A surface that mixes carboxylates with exposed hydrocarbon poses a double problem for a binder, which must cover the nonpolar groups while compensating any charges it takes out of water. The helical site on this HEAT repeat domain-containing protein from Verrucomicrobiota was such a surface, and the binder was a 112-residue nanobody.

Target sequence: MRISRQQKLWTAWGGCALLIAMLAIAYFSGHIQFMNPANALRSQAEPDRFDGLIYIANKGTEGRRWQYLVIQTLSNDPSPDIREMAVITLRELGKDAESMKCLRKCLATEKEAIVKEAIKDLLWQWQP

Starting nanobody: EVQLVESGGGLVQAGGSLRLSCVASGITIKSAILAWYRQPPGNERDWVATIISDREYYADSVKGRFTVSRDNAKNTLYLQMNSLEPEDTATYYCWDMRRNIWGQGTLVTVSS

Residues are numbered sequentially along each chain, with no antibody convention. At the start, the nanobody's W47, T50 and Y57 covered the target's P47, F50 and I54, while I52 and R55 met target D81, and R55 also reached target E46. Binder I33, M97, R98 and N100 lay along the stretch bearing target E84, M85 and R91. All structures and binding effects were computed, and only experiment could confirm them. Each design was built on, and compared with, the best so far, called the incumbent.

With the starting nanobody as the baseline, T50K in CDR2 sharply lowered predicted affinity. The threonine had rested against target F50, and with lysine no reliable binding geometry emerged. A long, charged side chain was probably hard to accommodate against that aromatic ring.

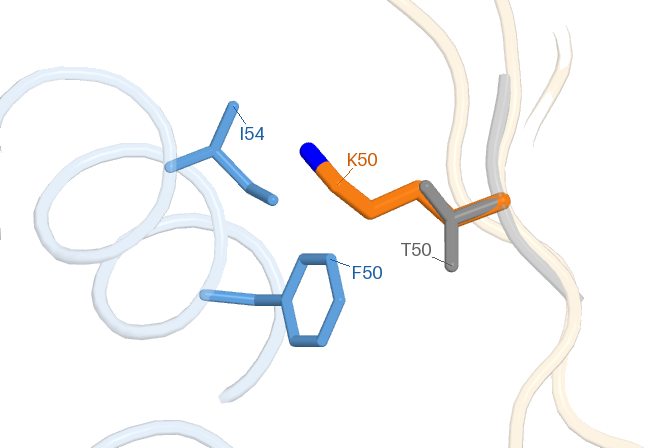
T50K laid onto the earlier pose, with the old side chain gray, the new one orange, and target F50 and I54 blue. Each close-up shows one of several predicted models, with close polar atoms joined by dashes; the text follows the consensus of the predictions, so the two can differ.

Carrying S53D in CDR2, the modelled complex appeared about as stable as the incumbent, which stayed. Serine had only grazed target D81, and aspartate put a like charge near it. Any repulsion seemed to cost little, perhaps because water screened it.

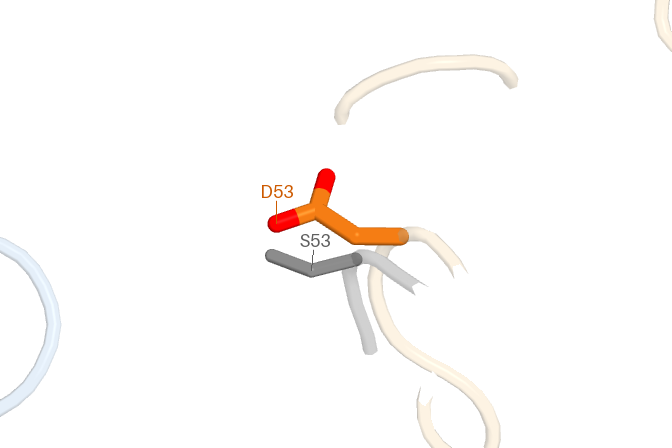
S53D, with the old binder laid onto the new pose and no target residue near enough to draw.

Next, I52M/S53K in CDR2 was examined. Predicted binding was enhanced, and this design became the incumbent. Methionine lay against target D81 as isoleucine had, while lysine turned a glancing contact with that aspartate into packing and a salt bridge. Charge pairing was a plausible source of the gain, but the flexible methionine may also have contributed.

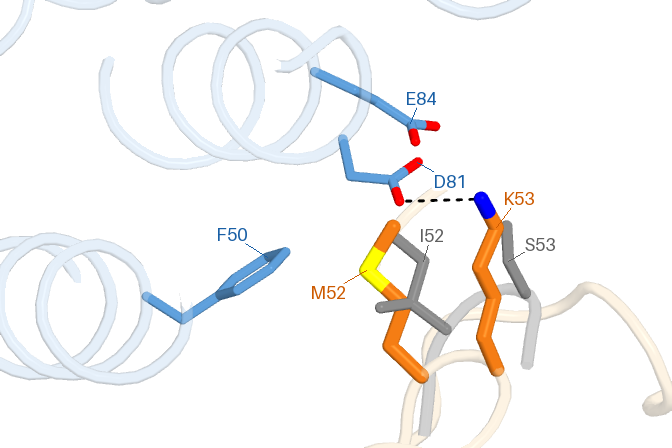
I52M/S53K beside target F50, D81 and E84.

Relative to this incumbent, R98W/N100E in CDR3 greatly lowered computed affinity. R98 had formed a salt bridge with target E84, a backbone hydrogen bond to R91 and a contact with I114, while N100 had leaned on target R91. The variant could not be placed with confidence. Removing a cation and adding an anion likely suited the acidic site poorly, though neither change could be blamed alone.

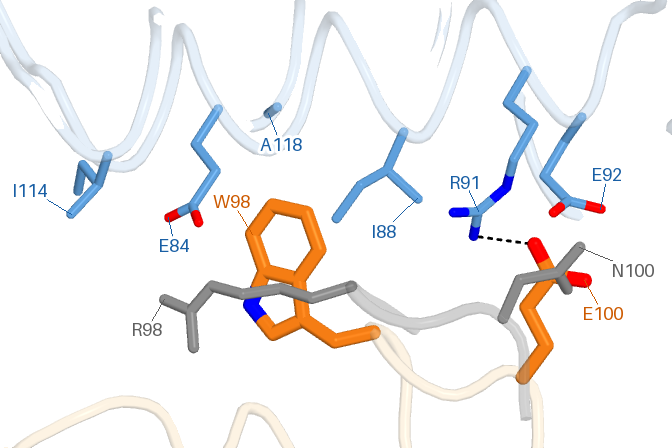
R98W/N100E among target E84, I88, R91, E92, I114 and A118.

With N100Y alone, the complex was predicted to be far less stable than the incumbent. The asparagine's contact with target R91 gave way to an uncertain arrangement of the two proteins. Aromatic rings can stack on arginine, but this position may have lacked the room.

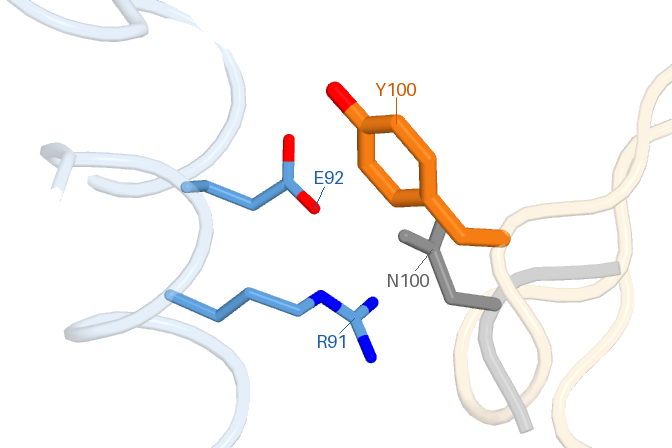
N100Y near target R91 and E92.

The next change was D54R in CDR2. It strongly enhanced predicted binding and was carried forward. Aspartate had found no lasting partner, whereas arginine lay against target D81 and formed a salt bridge with it. Binder K53 gave up its own bridge to that residue, and R98 gained contact with target A118 and a bridge to D121. The benefit plausibly came from replacing an anion near an acidic surface with a side chain able to pack there, and need not have rested on the new ion pair.

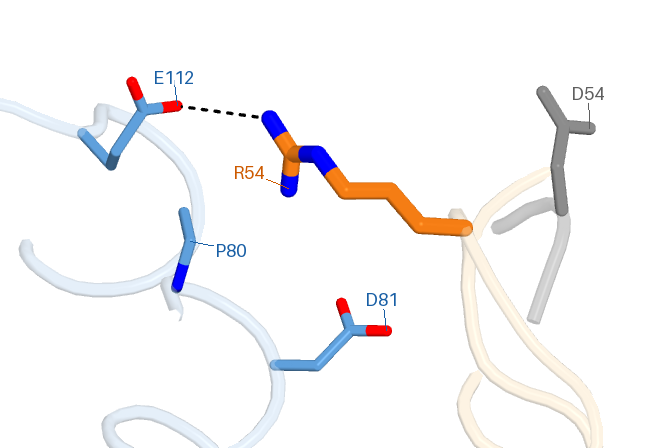
D54R near target P80, D81 and E112, with the old binder laid onto the new pose.

Against that baseline, M52F/R54G in CDR2 steeply lowered expected affinity. Methionine had touched target F50, D81 and E84, but phenylalanine kept only F50, and glycine lost the arginine's hold on D81. The nanobody shifted: W47 left target F50 and I54 for N58, I33 left target E84, and R55 and Y57 picked up target D51. Either the rigid ring or the missing side chain could have unseated the loop.

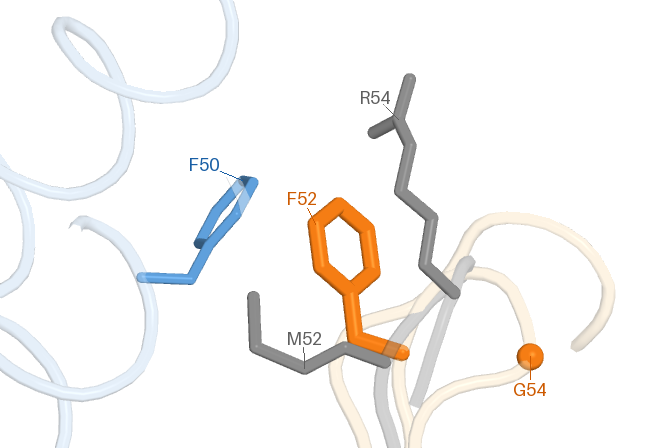
M52F/R54G with target F50, the old binder laid onto the new pose.

Bearing R55S in CDR2, the computed complex looked as stable as the incumbent, and the change was not kept. Packing and a salt bridge with target E46 were traded for a hydrogen bond to target D81, which suggested that this ion pair was replaceable.

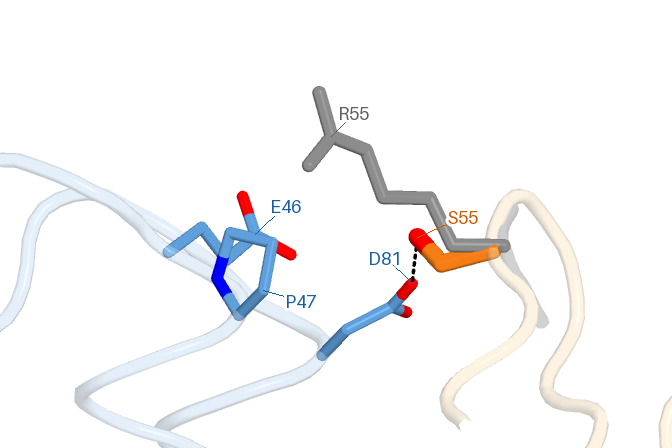
R55S alongside target E46, P47 and D81.

M52R/R98I, spanning CDR2 and CDR3, was then examined. Predicted binding was greatly diminished. R52 kept contact with target F50 and bridged to D81, but no longer touched E84. I98 retained target I88 and the backbone bond to R91, while losing A118 and the salt bridges to E84 and D121. The nanobody slid toward target D51 and N58, as it had with M52F/R54G. The new ion pair apparently could not offset these losses, although the two changes were not separated.

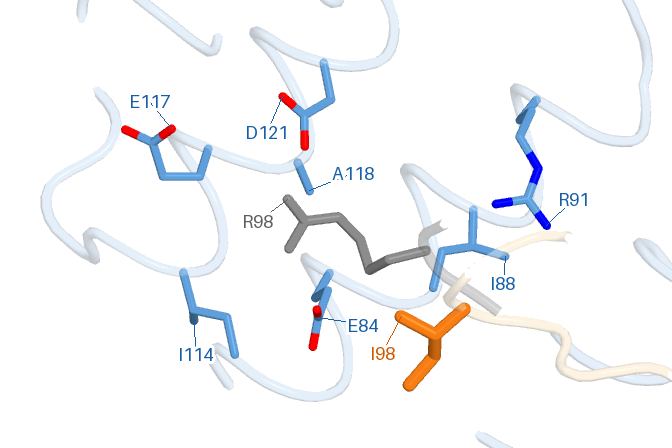
R98I among target E84, I88, R91, I114, E117, A118 and D121.

Compared with the incumbent, N100V in CDR3 markedly lowered modelled affinity. Valine scarcely reached target R91, and neighbouring contacts loosened, with binder W95 leaving target E92 and M97 leaving target I88. A new backbone hydrogen bond between R55 and target D81 did not compensate. Together with the tyrosine result, this suggested that the small polar amide helped seat CDR3.

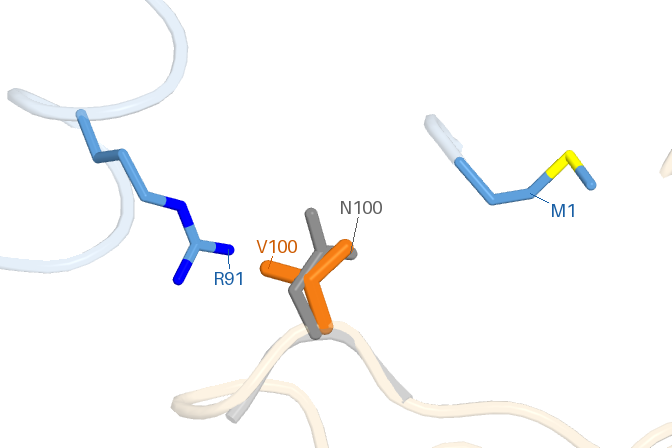
N100V near target M1 and R91, with the old binder laid onto the new pose.

Carrying R98E in CDR3, the predicted complex appeared far less stable than the incumbent. Arginine had spanned target E84 and D121 while lying against I88 and A118, and no dependable pose was found with glutamate. A carboxylate between those two acids would presumably turn attraction into repulsion.

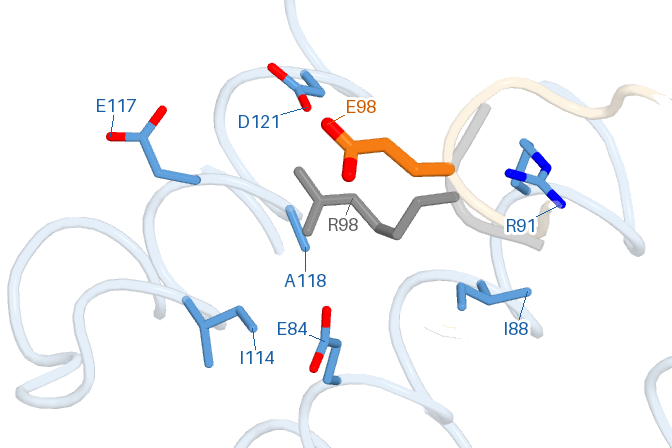
R98E laid onto the earlier pose, among target residues including E84, I88, A118 and D121.

I33A in CDR1 came next. It enhanced computed binding and joined the incumbent. Isoleucine had pressed against target E84 and I88, which alanine only brushed, so the local contacts did not explain the gain. Elsewhere, M52 reached target M85, and R54 and R55 made backbone hydrogen bonds to target D81, although R54 lost its salt bridge. The smaller side chain may have let CDR2 settle more favorably.

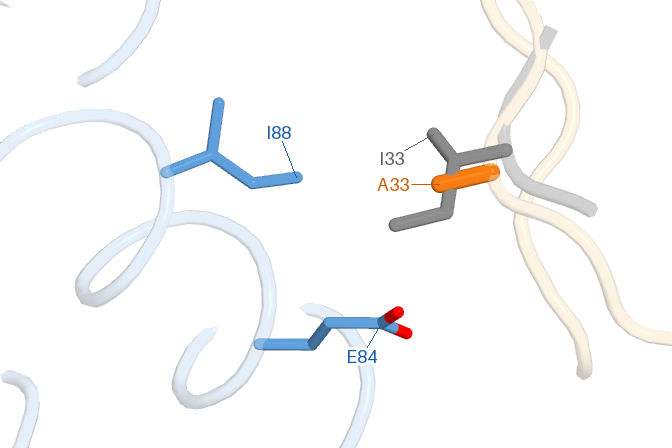
I33A facing target E84 and I88.

With the alanine design as the reference, R54W/R55Y in CDR2 kept predicted affinity at baseline and was set aside. Tryptophan preserved contact with target P80 and D81 and extended to E112 and I114, while tyrosine gave up target E46. Both retained their backbone bonds to target D81, and K53 added one. The backbone seemed to matter more here than either positive charge.

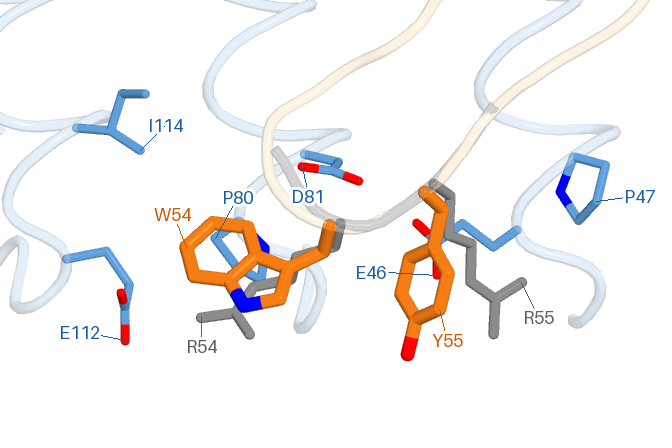
R54W/R55Y with target E46, P47, P80, D81, E112 and I114.

With R54Q, the modelled complex appeared as stable as the incumbent, so arginine remained. Glutamine reproduced the packing against target P80 and D81 and the backbone bond to D81. In this background, a neutral side chain with some reach was apparently enough.

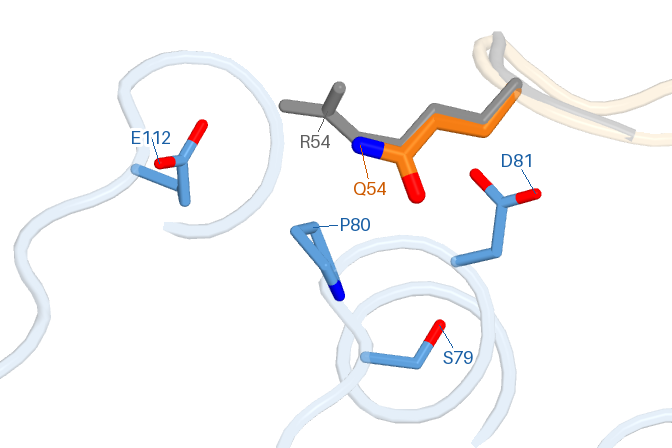
R54Q beside target S79, P80, D81 and E112.

R55S was examined again, now alongside A33. Predicted binding was essentially unaffected, and the incumbent stood. Serine lost target E46 but kept the backbone bond to target D81 and added another hydrogen bond there. Binder K53 gained a salt bridge to target E112, while R54 stopped packing against target P80 and D81, and Y57 lost its hydrogen bond to the latter. These exchanges seemed to cancel.

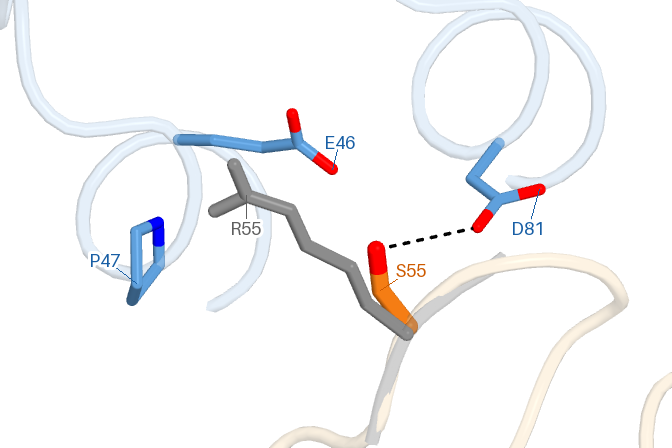
R55S with target E46, P47 and D81.

Set against the incumbent, Y57F in CDR2 left expected affinity about level and was not adopted. Removing the hydroxyl eliminated hydrogen bonds to target E46 and D81, yet the ring lay against both, as well as target P47 and F50. The ring probably did most of the work, since exposed hydrogen bonds often offer little advantage over those with water.

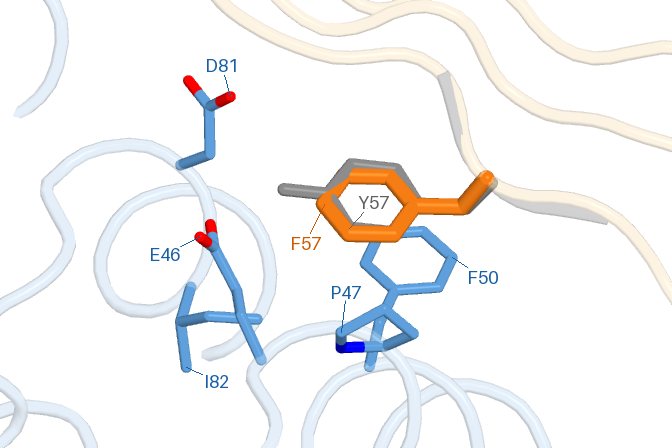
Y57F among target E46, P47, F50, D81 and I82.

Carrying R98F in CDR3, the computed complex appeared less stable than the incumbent. Phenylalanine kept the backbone bond to target R91 and touched E117, A118 and D121, but lost target I88 and the salt bridges to E84 and D121. Nonpolar bulk seemed an incomplete substitute for a cation among these acids.

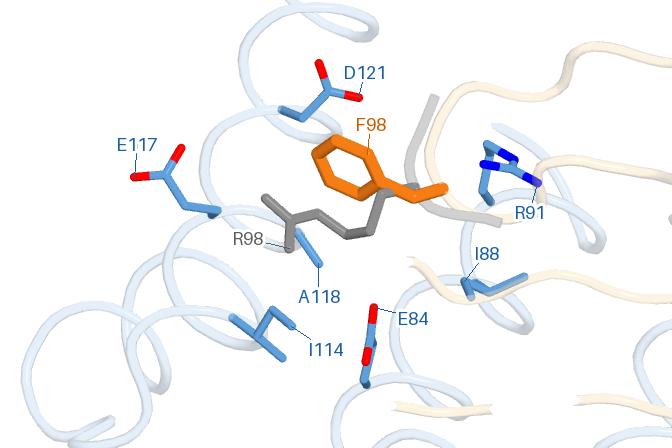
R98F among target E84, I88, R91, I114, E117, A118 and D121.

S31Y in CDR1 was also examined. Predicted binding was about the same, and serine stayed. Both side chains merely skimmed target I114, consistent with a position on the rim of the interface.

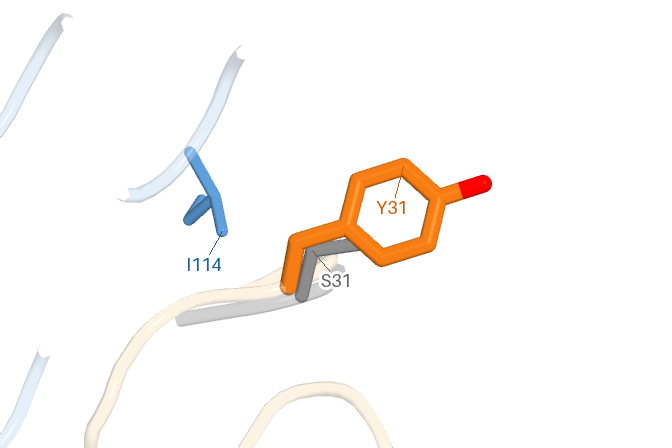
S31Y near target I114.

The best design overall carried I33A/I52M/S53K/D54R and was predicted to bind far better than the starting nanobody, with a confidently modelled interface.

Final nanobody: EVQLVESGGGLVQAGGSLRLSCVASGITIKSAALAWYRQPPGNERDWVATIMKRREYYADSVKGRFTVSRDNAKNTLYLQMNSLEPEDTATYYCWDMRRNIWGQGTLVTVSS

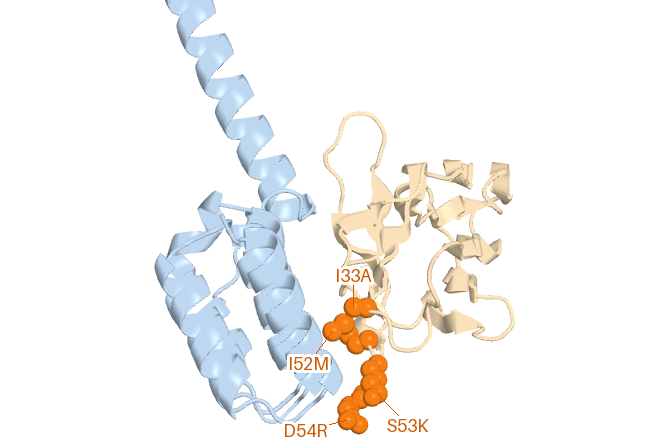
The whole final complex, with the target pale blue, the binder pale orange, and side chains that differ from the start as orange spheres.

The predictions favored a binder that covered the target's nonpolar patches and answered its acids at particular points. In CDR3, that meant arginine at 98 between target E84 and D121, and a compact asparagine at 100 against target R91, with the unvaried M97 on target M85 and I88. Around target F50, it meant W47, a small uncharged threonine at 50 and an aromatic ring at 57. Flexible methionine served at 52, though that position was only ever changed together with another, and alanine was preferred to isoleucine at 33.

Near target D81, the favored loop offered backbone hydrogen bonds and a side chain at 54 long enough to pack, whether cationic or neutral, while binder positions 31, 53 and 55 allowed some variety. The predictions argued against acids at 54 and 98, an aromatic replacement at 98, lysine at 50, tyrosine or valine at 100, and the paired changes that drew W47 away from target F50 and I54.